# Reshaping a nanobody against a DUF433 protein

The target is a DUF433 domain-containing protein from Chloroflexota.

Target sequence: MTIERTTHPYIIRNTAIYAGEPIIEGTRTTVRHVILLFQSGQDPEEIADSQHLSLAQVYDAISYFYDHEEEIRHYISHGE

Starting nanobody, numbered sequentially along the chain: QVQLQESGGGLVAAGGSLRLSCAASGNVSGIVSEGWYRQAPGKERELVASILHGIGTKYADSVKGRFTISRDNAKNTVYLAMASLKPEDTAVYYCAALTLSDIRRSARPLRNAPYWGQGTQVTVSS

The predicted pose of the binder on its target:
């Protein structure tokens, strides 16, 4: 198990969880999942509520997306 | 600093259409979310539609299928296309914006955004 911290305070990689896909620390919620939930019609506050996250955590995942757009779009396209 | 200016409101008969515009100026390159809110007399301001740039859109249930939010990135302008208008759509419509800096610095939802337009009146006659 290897935990890699990112420059985003709530976003890490853990090799034991989804092969190191970016997740919110302390959860199994991926950045990809946060983006897909918005695309399904939930806004950031609704995502926070439904996923039992703080709004700060949700916005950090969105911020990570904007800094790593190609990476996350790859997960969306290939990860199912 | 971001400045927002709405336009396109007016009087329209029920069943009609309008398109609202919200032009952004100032530090516009950092905007990552915009939305339209509306407030009727004696009512709370409510979300109509929002966009999170490059990710997706959200609509209030009362406007789904009738309203469409879109953005012209070159003009830094967000639009609300309103079709099949009903008298209950009568309200002052406001646009709001959040920047990437805003979401990184604070956990501020769009309804509490630091940037708002002055509002444009939409009146739908029965």

All structures and outcomes here come from computation, and none has been measured in the lab.

## CDR3 and the helix it faces

The first candidate makes two CDR3 substitutions, R to F at position 104 and P to G at position 109. R104 hydrogen-bonds to the target's S63 and forms a salt bridge with its D67, while P109 rests against target E45 and L55. Predicted affinity decreases sharply, and no reliable binding pose emerges. Losing a charge pair or loosening the loop could each be responsible. The starting design remains the template, the best design so far, on which each candidate is built.

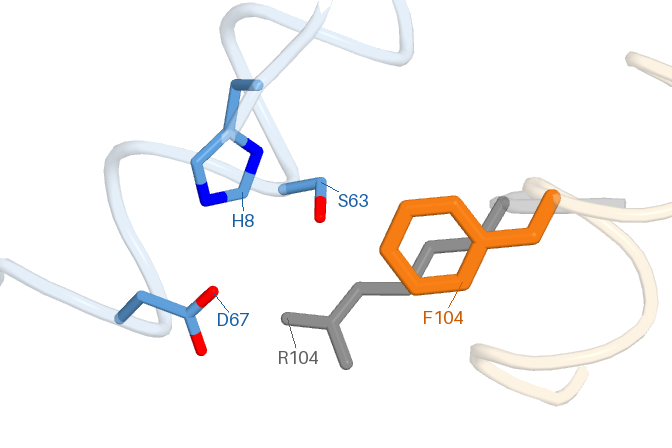
R to F at position 104 near target H8, S63 and D67, with the old side chain gray, the new one orange and target residues blue. Dashes in these pictures mark polar contacts in a single prediction; the description keeps to bonds found in a majority of the models.

Next comes L to A at position 110, a CDR3 residue that only grazes target Y59. The candidate ranks far lower. Alanine makes no lasting contact, and although the binder's L52 picks up target Y66, nearby A107, R108 and P109 lose their contacts with target A56, Y59 and E45, respectively. The leucine probably supports the loop's shape.

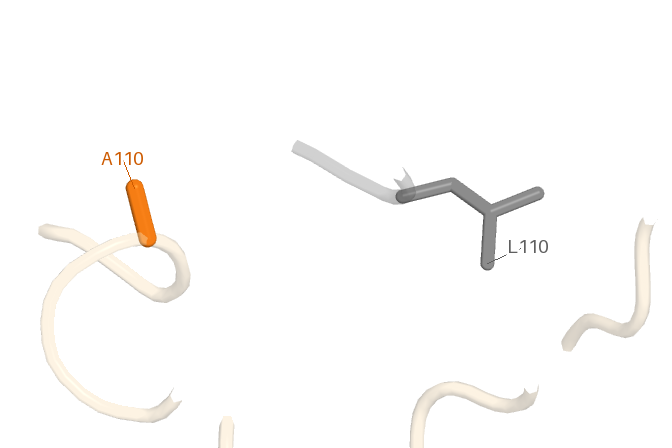
L to A at position 110, with the old binder overlaid on the new pose and no target residue close enough to draw.

S106 also brushes target Y59. Changing S to T at position 106 leaves the ranking about the same. Threonine has no consistent contact with the target, so its extra methyl group seems to matter little.

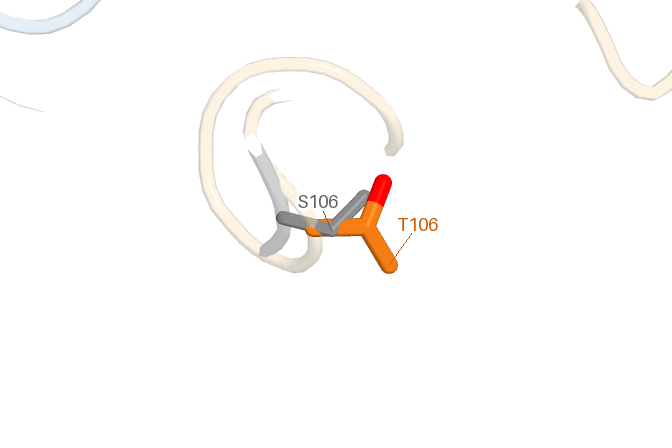
S to T at position 106, with no target residue close enough to draw.

P to R at position 109 replaces the proline lying against target E45 and L55. This is expected to hurt considerably. Arginine forms a salt bridge with E45 but gives up L55, while binder K58 gains a salt bridge to target D43 and binder A107 reaches target Y59. The additions apparently cannot make up for proline's compact, rigid ring.

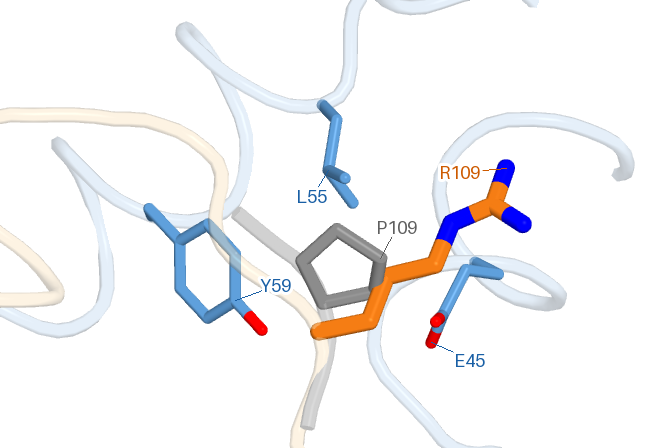
P to R at position 109, beside target E45, L55 and Y59.

## CDR2 and the surface around F38

H to Y at position 53 alters a CDR2 residue that makes a backbone hydrogen bond to target Y66. Predicted affinity hardly moves. Tyrosine keeps the bond, as one might expect of an interaction that runs through the main chain.

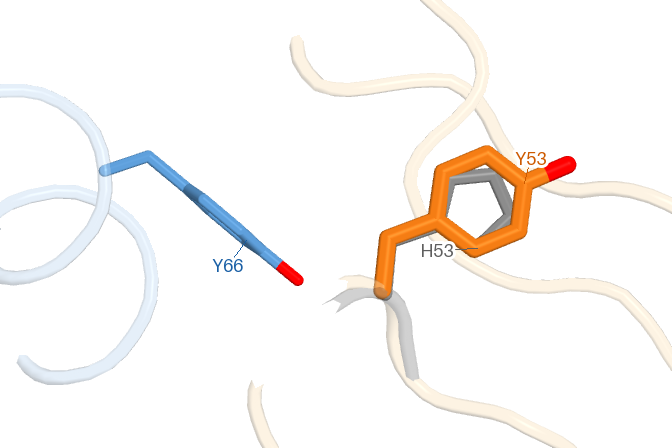
H to Y at position 53, next to target Y66.

The following candidate pairs G to L at position 56 with R to L at position 108. G56 lightly touches target F38, and R108 in CDR3 has a backbone hydrogen bond to target Y59. The pair is predicted to impair binding severely, and the model cannot place the binder with confidence. Leucine may crowd the glycine's spot, but either substitution could be at fault.

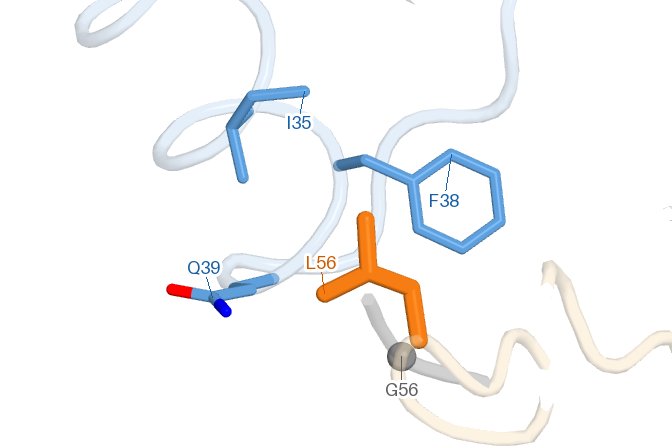
G to L at position 56, overlaid on the earlier pose near target I35, F38 and Q39.

I55 nestles among the target's I35, F38, F65 and Y66 and makes a backbone hydrogen bond to its Q39. With I to F at position 55, the design ranks much lower. Phenylalanine keeps the hydrophobic neighbors but loses the bond. A flat ring likely fits this patch less well than branched isoleucine.

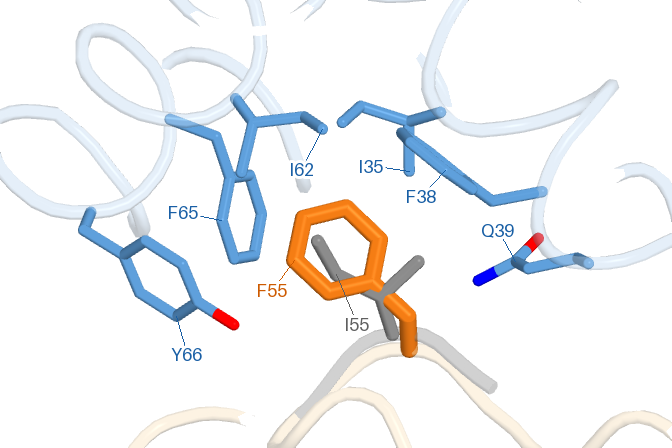
I to F at position 55, among target I35, F38, Q39, I62, F65 and Y66.

K to F at position 58 removes a lysine that hydrogen-bonds to the backbone of target G41, leans on D43 and forms a salt bridge with E46. The substitution is expected to make little difference. The ring spreads across target F38, G41, Q42, D43 and E46, and this broader packing may offset the lost polar bonds. The template stays as it is.

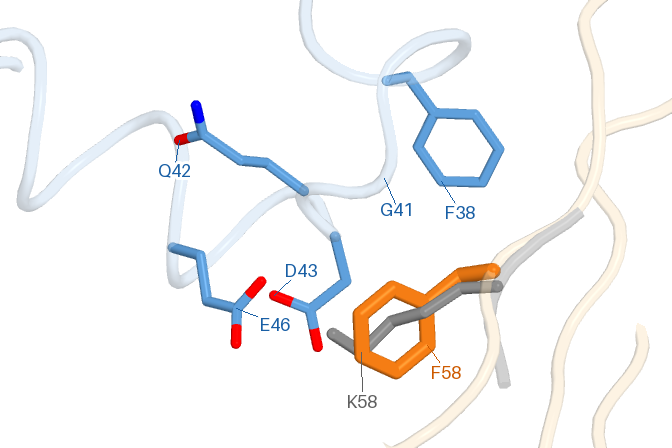
K to F at position 58, against target F38, G41, Q42, D43 and E46.

## The center and rim of the interface

L98, early in CDR3, has only a glancing contact with target Y59. Substituting L to Q at position 98 is predicted to improve binding, and this candidate becomes the template. Glutamine touches Y59 just as lightly, so the contacts do not explain the gain.

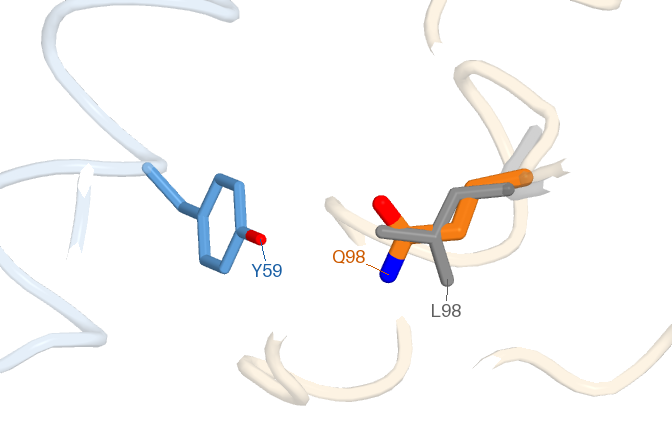
L to Q at position 98, near target Y59.

Two CDR2 substitutions follow, L to I at position 52 and T to I at position 57. L52 sits against target F38 and I62, and T57 skims F38. Predicted affinity increases, and both are carried forward. I52 adds target P44, while I57 lightly touches F38 and G41. Binder I55 gains target I62 and binder K58 lies closer against target E46, though their hydrogen bonds to Q39 and G41 disappear. Snugger hydrophobic packing is a plausible cause, but neither substitution can be credited alone.

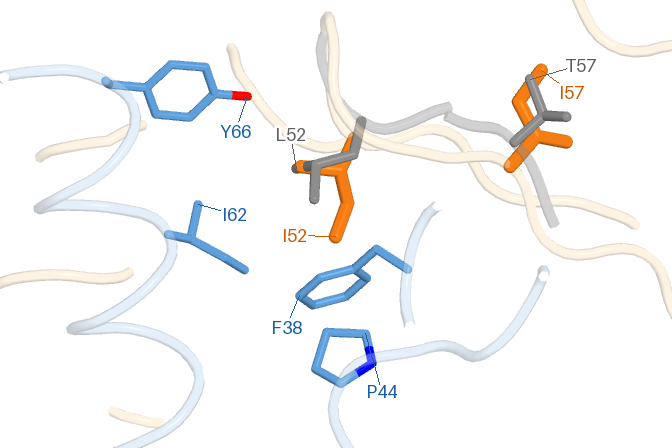
L to I at position 52 and T to I at position 57, with target F38, P44, I62 and Y66.

I to V at position 52 comes with R to M at position 111. I52 contacts target F38, P44 and I62, and R111 in CDR3 forms a salt bridge with target E45. The candidate ranks far below the template, with no dependable pose. Valine offers less packing surface and methionine has no charge, so both are suspects.

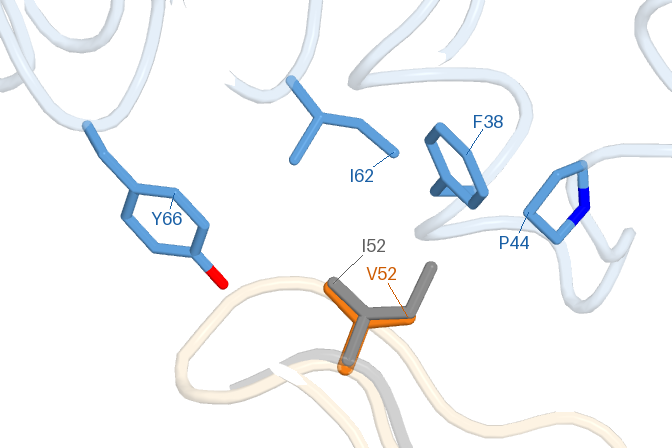
I to V at position 52, overlaid on the earlier pose with target F38, P44, I62 and Y66.

Another pair combines I to V at position 103 with R to P at position 111. I103 in CDR3 lies against target Y59 and I62, and R111 again starts out paired with target E45. Together they are expected to hurt badly, and the binder's placement becomes uncertain. Both candidates lacking R111 lose their pose, which suggests its salt bridge matters, though each carries a second substitution.

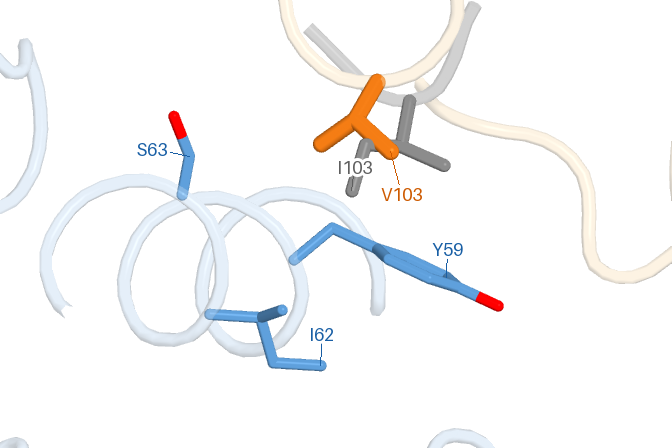
I to V at position 103, near target Y59, I62 and S63.

R to F at position 104 now appears alone, removing the side chain that bonds to target S63 and D67. Predicted affinity decreases steeply, again without a trustworthy pose. This substitution is therefore damaging by itself, probably because phenylalanine can supply neither the hydrogen bond nor the positive charge.

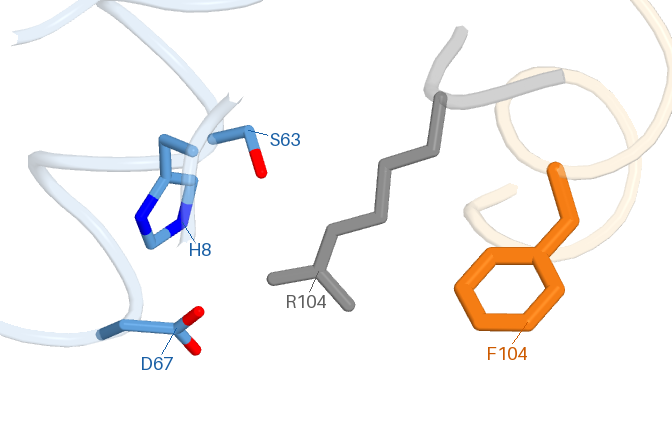
R to F at position 104, overlaid on the earlier pose near target H8, S63 and D67.

The next candidate has K to R at position 58 and L to M at position 110. K58 contacts target G41, D43 and E46, with a salt bridge to E46, while L110 grazes target Y59. It ranks much lower. Yet arginine adds Q42 and a salt bridge to D43, and methionine still brushes Y59. These contacts do not account for the drop, although the earlier alanine result hints that position 110 is sensitive.

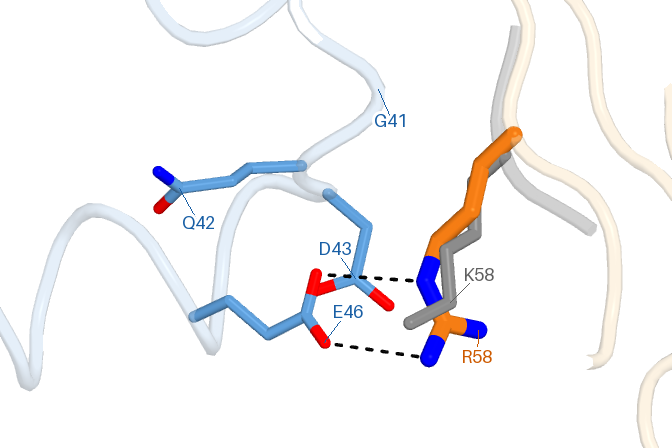
K to R at position 58, facing target G41, Q42, D43 and E46.

## Around Y59 and the acidic loop

S to E at position 33 in CDR1 is paired with A to Q at position 107 in CDR3. S33 has no regular contact with the target, and A107 rests on target L55 and A56. The combination is expected to help, and it becomes the template. E33 hydrogen-bonds to target Y59 and lies against it, while Q107 keeps A56 and trades L55 for Y59. Binder L100 loses target S63. The longer polar side chains probably enclose the tyrosine better, though their separate contributions are unknown.

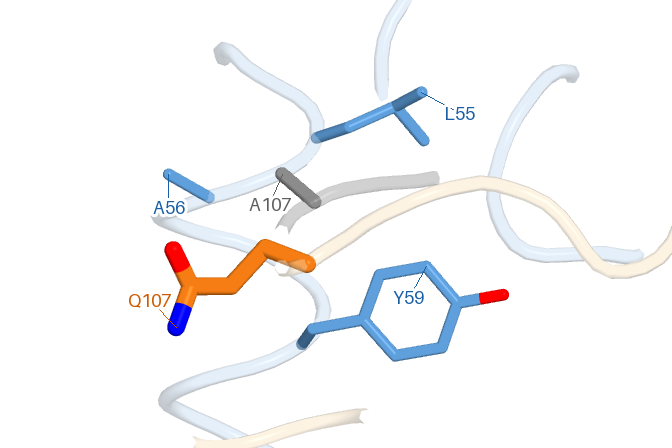
A to Q at position 107, beside target L55, A56 and Y59.

S to R at position 50 enlarges a CDR2 residue that just reaches target D43. This is predicted to impair binding heavily. Arginine hydrogen-bonds to the backbone of target Q42, and binder I55, K58 and R104 gain polar bonds. However, binder E33 loses its hold on target Y59 and binder I52 loses target P44. The bulky side chain seems to displace more valuable contacts than it creates.

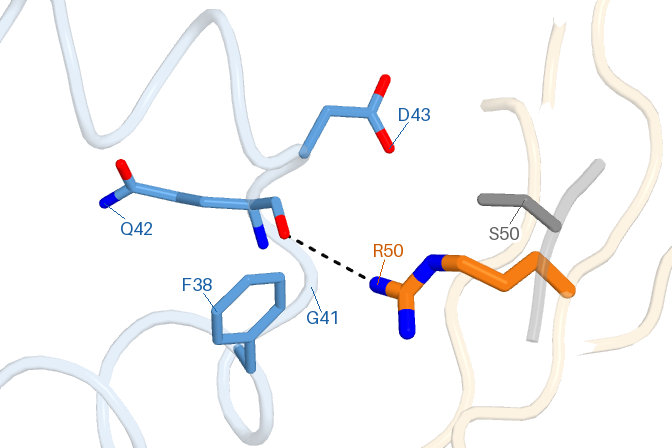
S to R at position 50, near target F38, G41, Q42 and D43.

## The hydrophobic patch and its neighbors

I to M at position 55 is combined with P to G at position 109. I55 sits among target I35, F38, I62, F65 and Y66, and P109 against target E45 and L55. The ranking falls a long way. Methionine keeps the same partners and binder Q98 gains a hydrogen bond to target Y59, but glycine only skims E45, L55 and Y59. Losing proline is the likelier cause, given the other results at 109, though methionine may contribute.

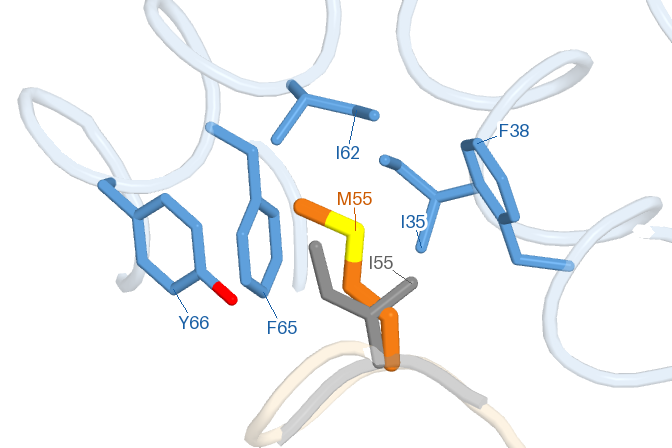
I to M at position 55, among target I35, F38, I62, F65 and Y66.

I to W at position 55 arrives with R to M at position 108. I55 occupies that same patch, and R108 makes its backbone hydrogen bond to target Y59. Predicted affinity decreases greatly. Tryptophan leaves F38 and I62 for target Q39, R73 and I76, and M108 loses the bond. Binder L100 regains target S63, but I52 parts from target I62 and G54 from target R73. The large ring may be pushing CDR2 out of place, with the change at 108 possibly adding to the damage.

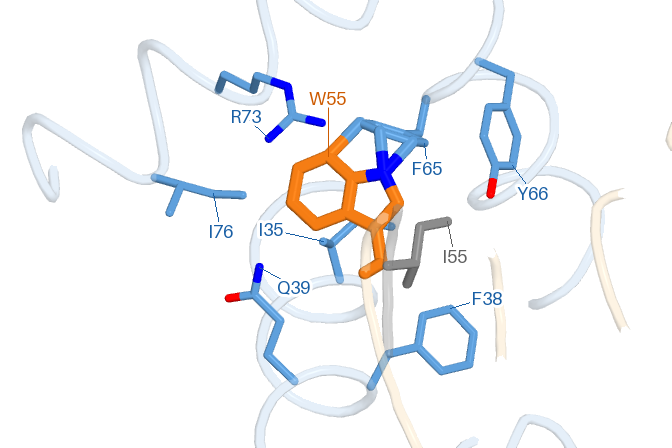
I to W at position 55, with target I35, F38, Q39, F65, Y66, R73 and I76.

G to Y at position 56 is tested with K to R at position 58. G56 faintly touches target F38, while K58 contacts target G41 and D43 and pairs with E46. The candidate ranks far lower, and its pose shifts. Y56 moves onto target F38, I62, F65 and Y66, and R58 bonds to the backbones of G41 and Q42 but loses E46. Binder H53 swaps its backbone bond to Y66 for other contacts with S63 and Y66, while V32 loses Y66 and I52 loses P44. Tyrosine may be competing for the space I55 uses, though arginine's role cannot be separated.

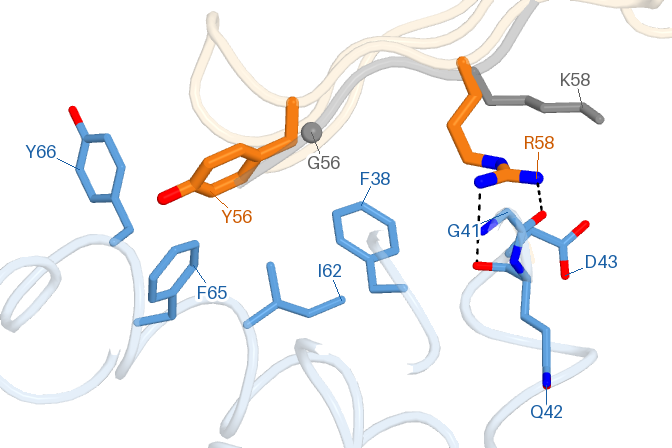
G to Y at position 56 and K to R at position 58, with the old binder overlaid on the new pose near target F38, G41, Q42, D43, I62, F65 and Y66.

## The whole interface

The best design carries S to E at position 33, L to I at 52, T to I at 57, L to Q at 98 and A to Q at 107. It ranks far higher than the starting nanobody, and its interface is predicted with confidence.

Final sequence: QVQLQESGGGLVAAGGSLRLSCAASGNVSGIVEEGWYRQAPGKERELVASIIHGIGIKYADSVKGRFTISRDNAKNTVYLAMASLKPEDTAVYYCAAQTLSDIRRSQRPLRNAPYWGQGTQVTVSS

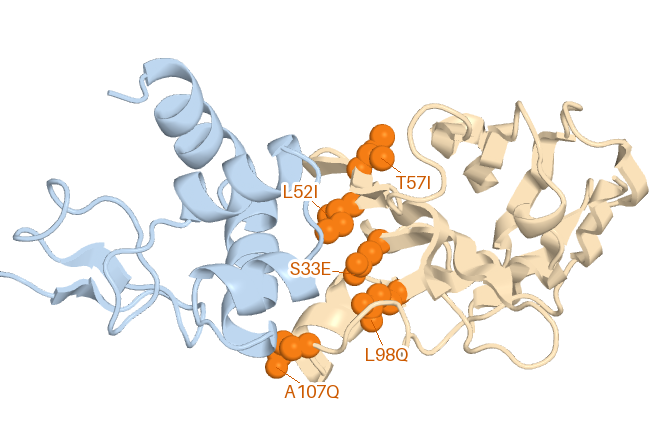
The final complex, with the target pale blue, the binder pale orange and side chains that differ from the start as orange spheres.

The predictions favor branched hydrophobic side chains at binder positions 52 and 55, covering the target's patch around F38, I62, F65 and Y66. Backbone hydrogen bonds from binder positions 53 and 54 to target Y66 and R73 flank that patch. Around target Y59, the favored arrangement is E33, I103 and Q107 with the backbone bond from R108, plus Q98 for reasons that remain unclear.

Binder R104 is best kept for target S63 and D67, and probably R111 for target E45. Proline at 109 and leucine at 110 appear to hold CDR3 in shape. There is more freedom at 53, 58 and 106, where tyrosine, phenylalanine and threonine, respectively, are tolerated.

The predictions argue against aromatic rings at 55, arginine at 50 and, less certainly, bulk at 56 or arginine at 58. Extra salt bridges and hydrogen bonds appear in several much lower-ranked candidates, so a new polar contact is no reason to disturb the existing fit.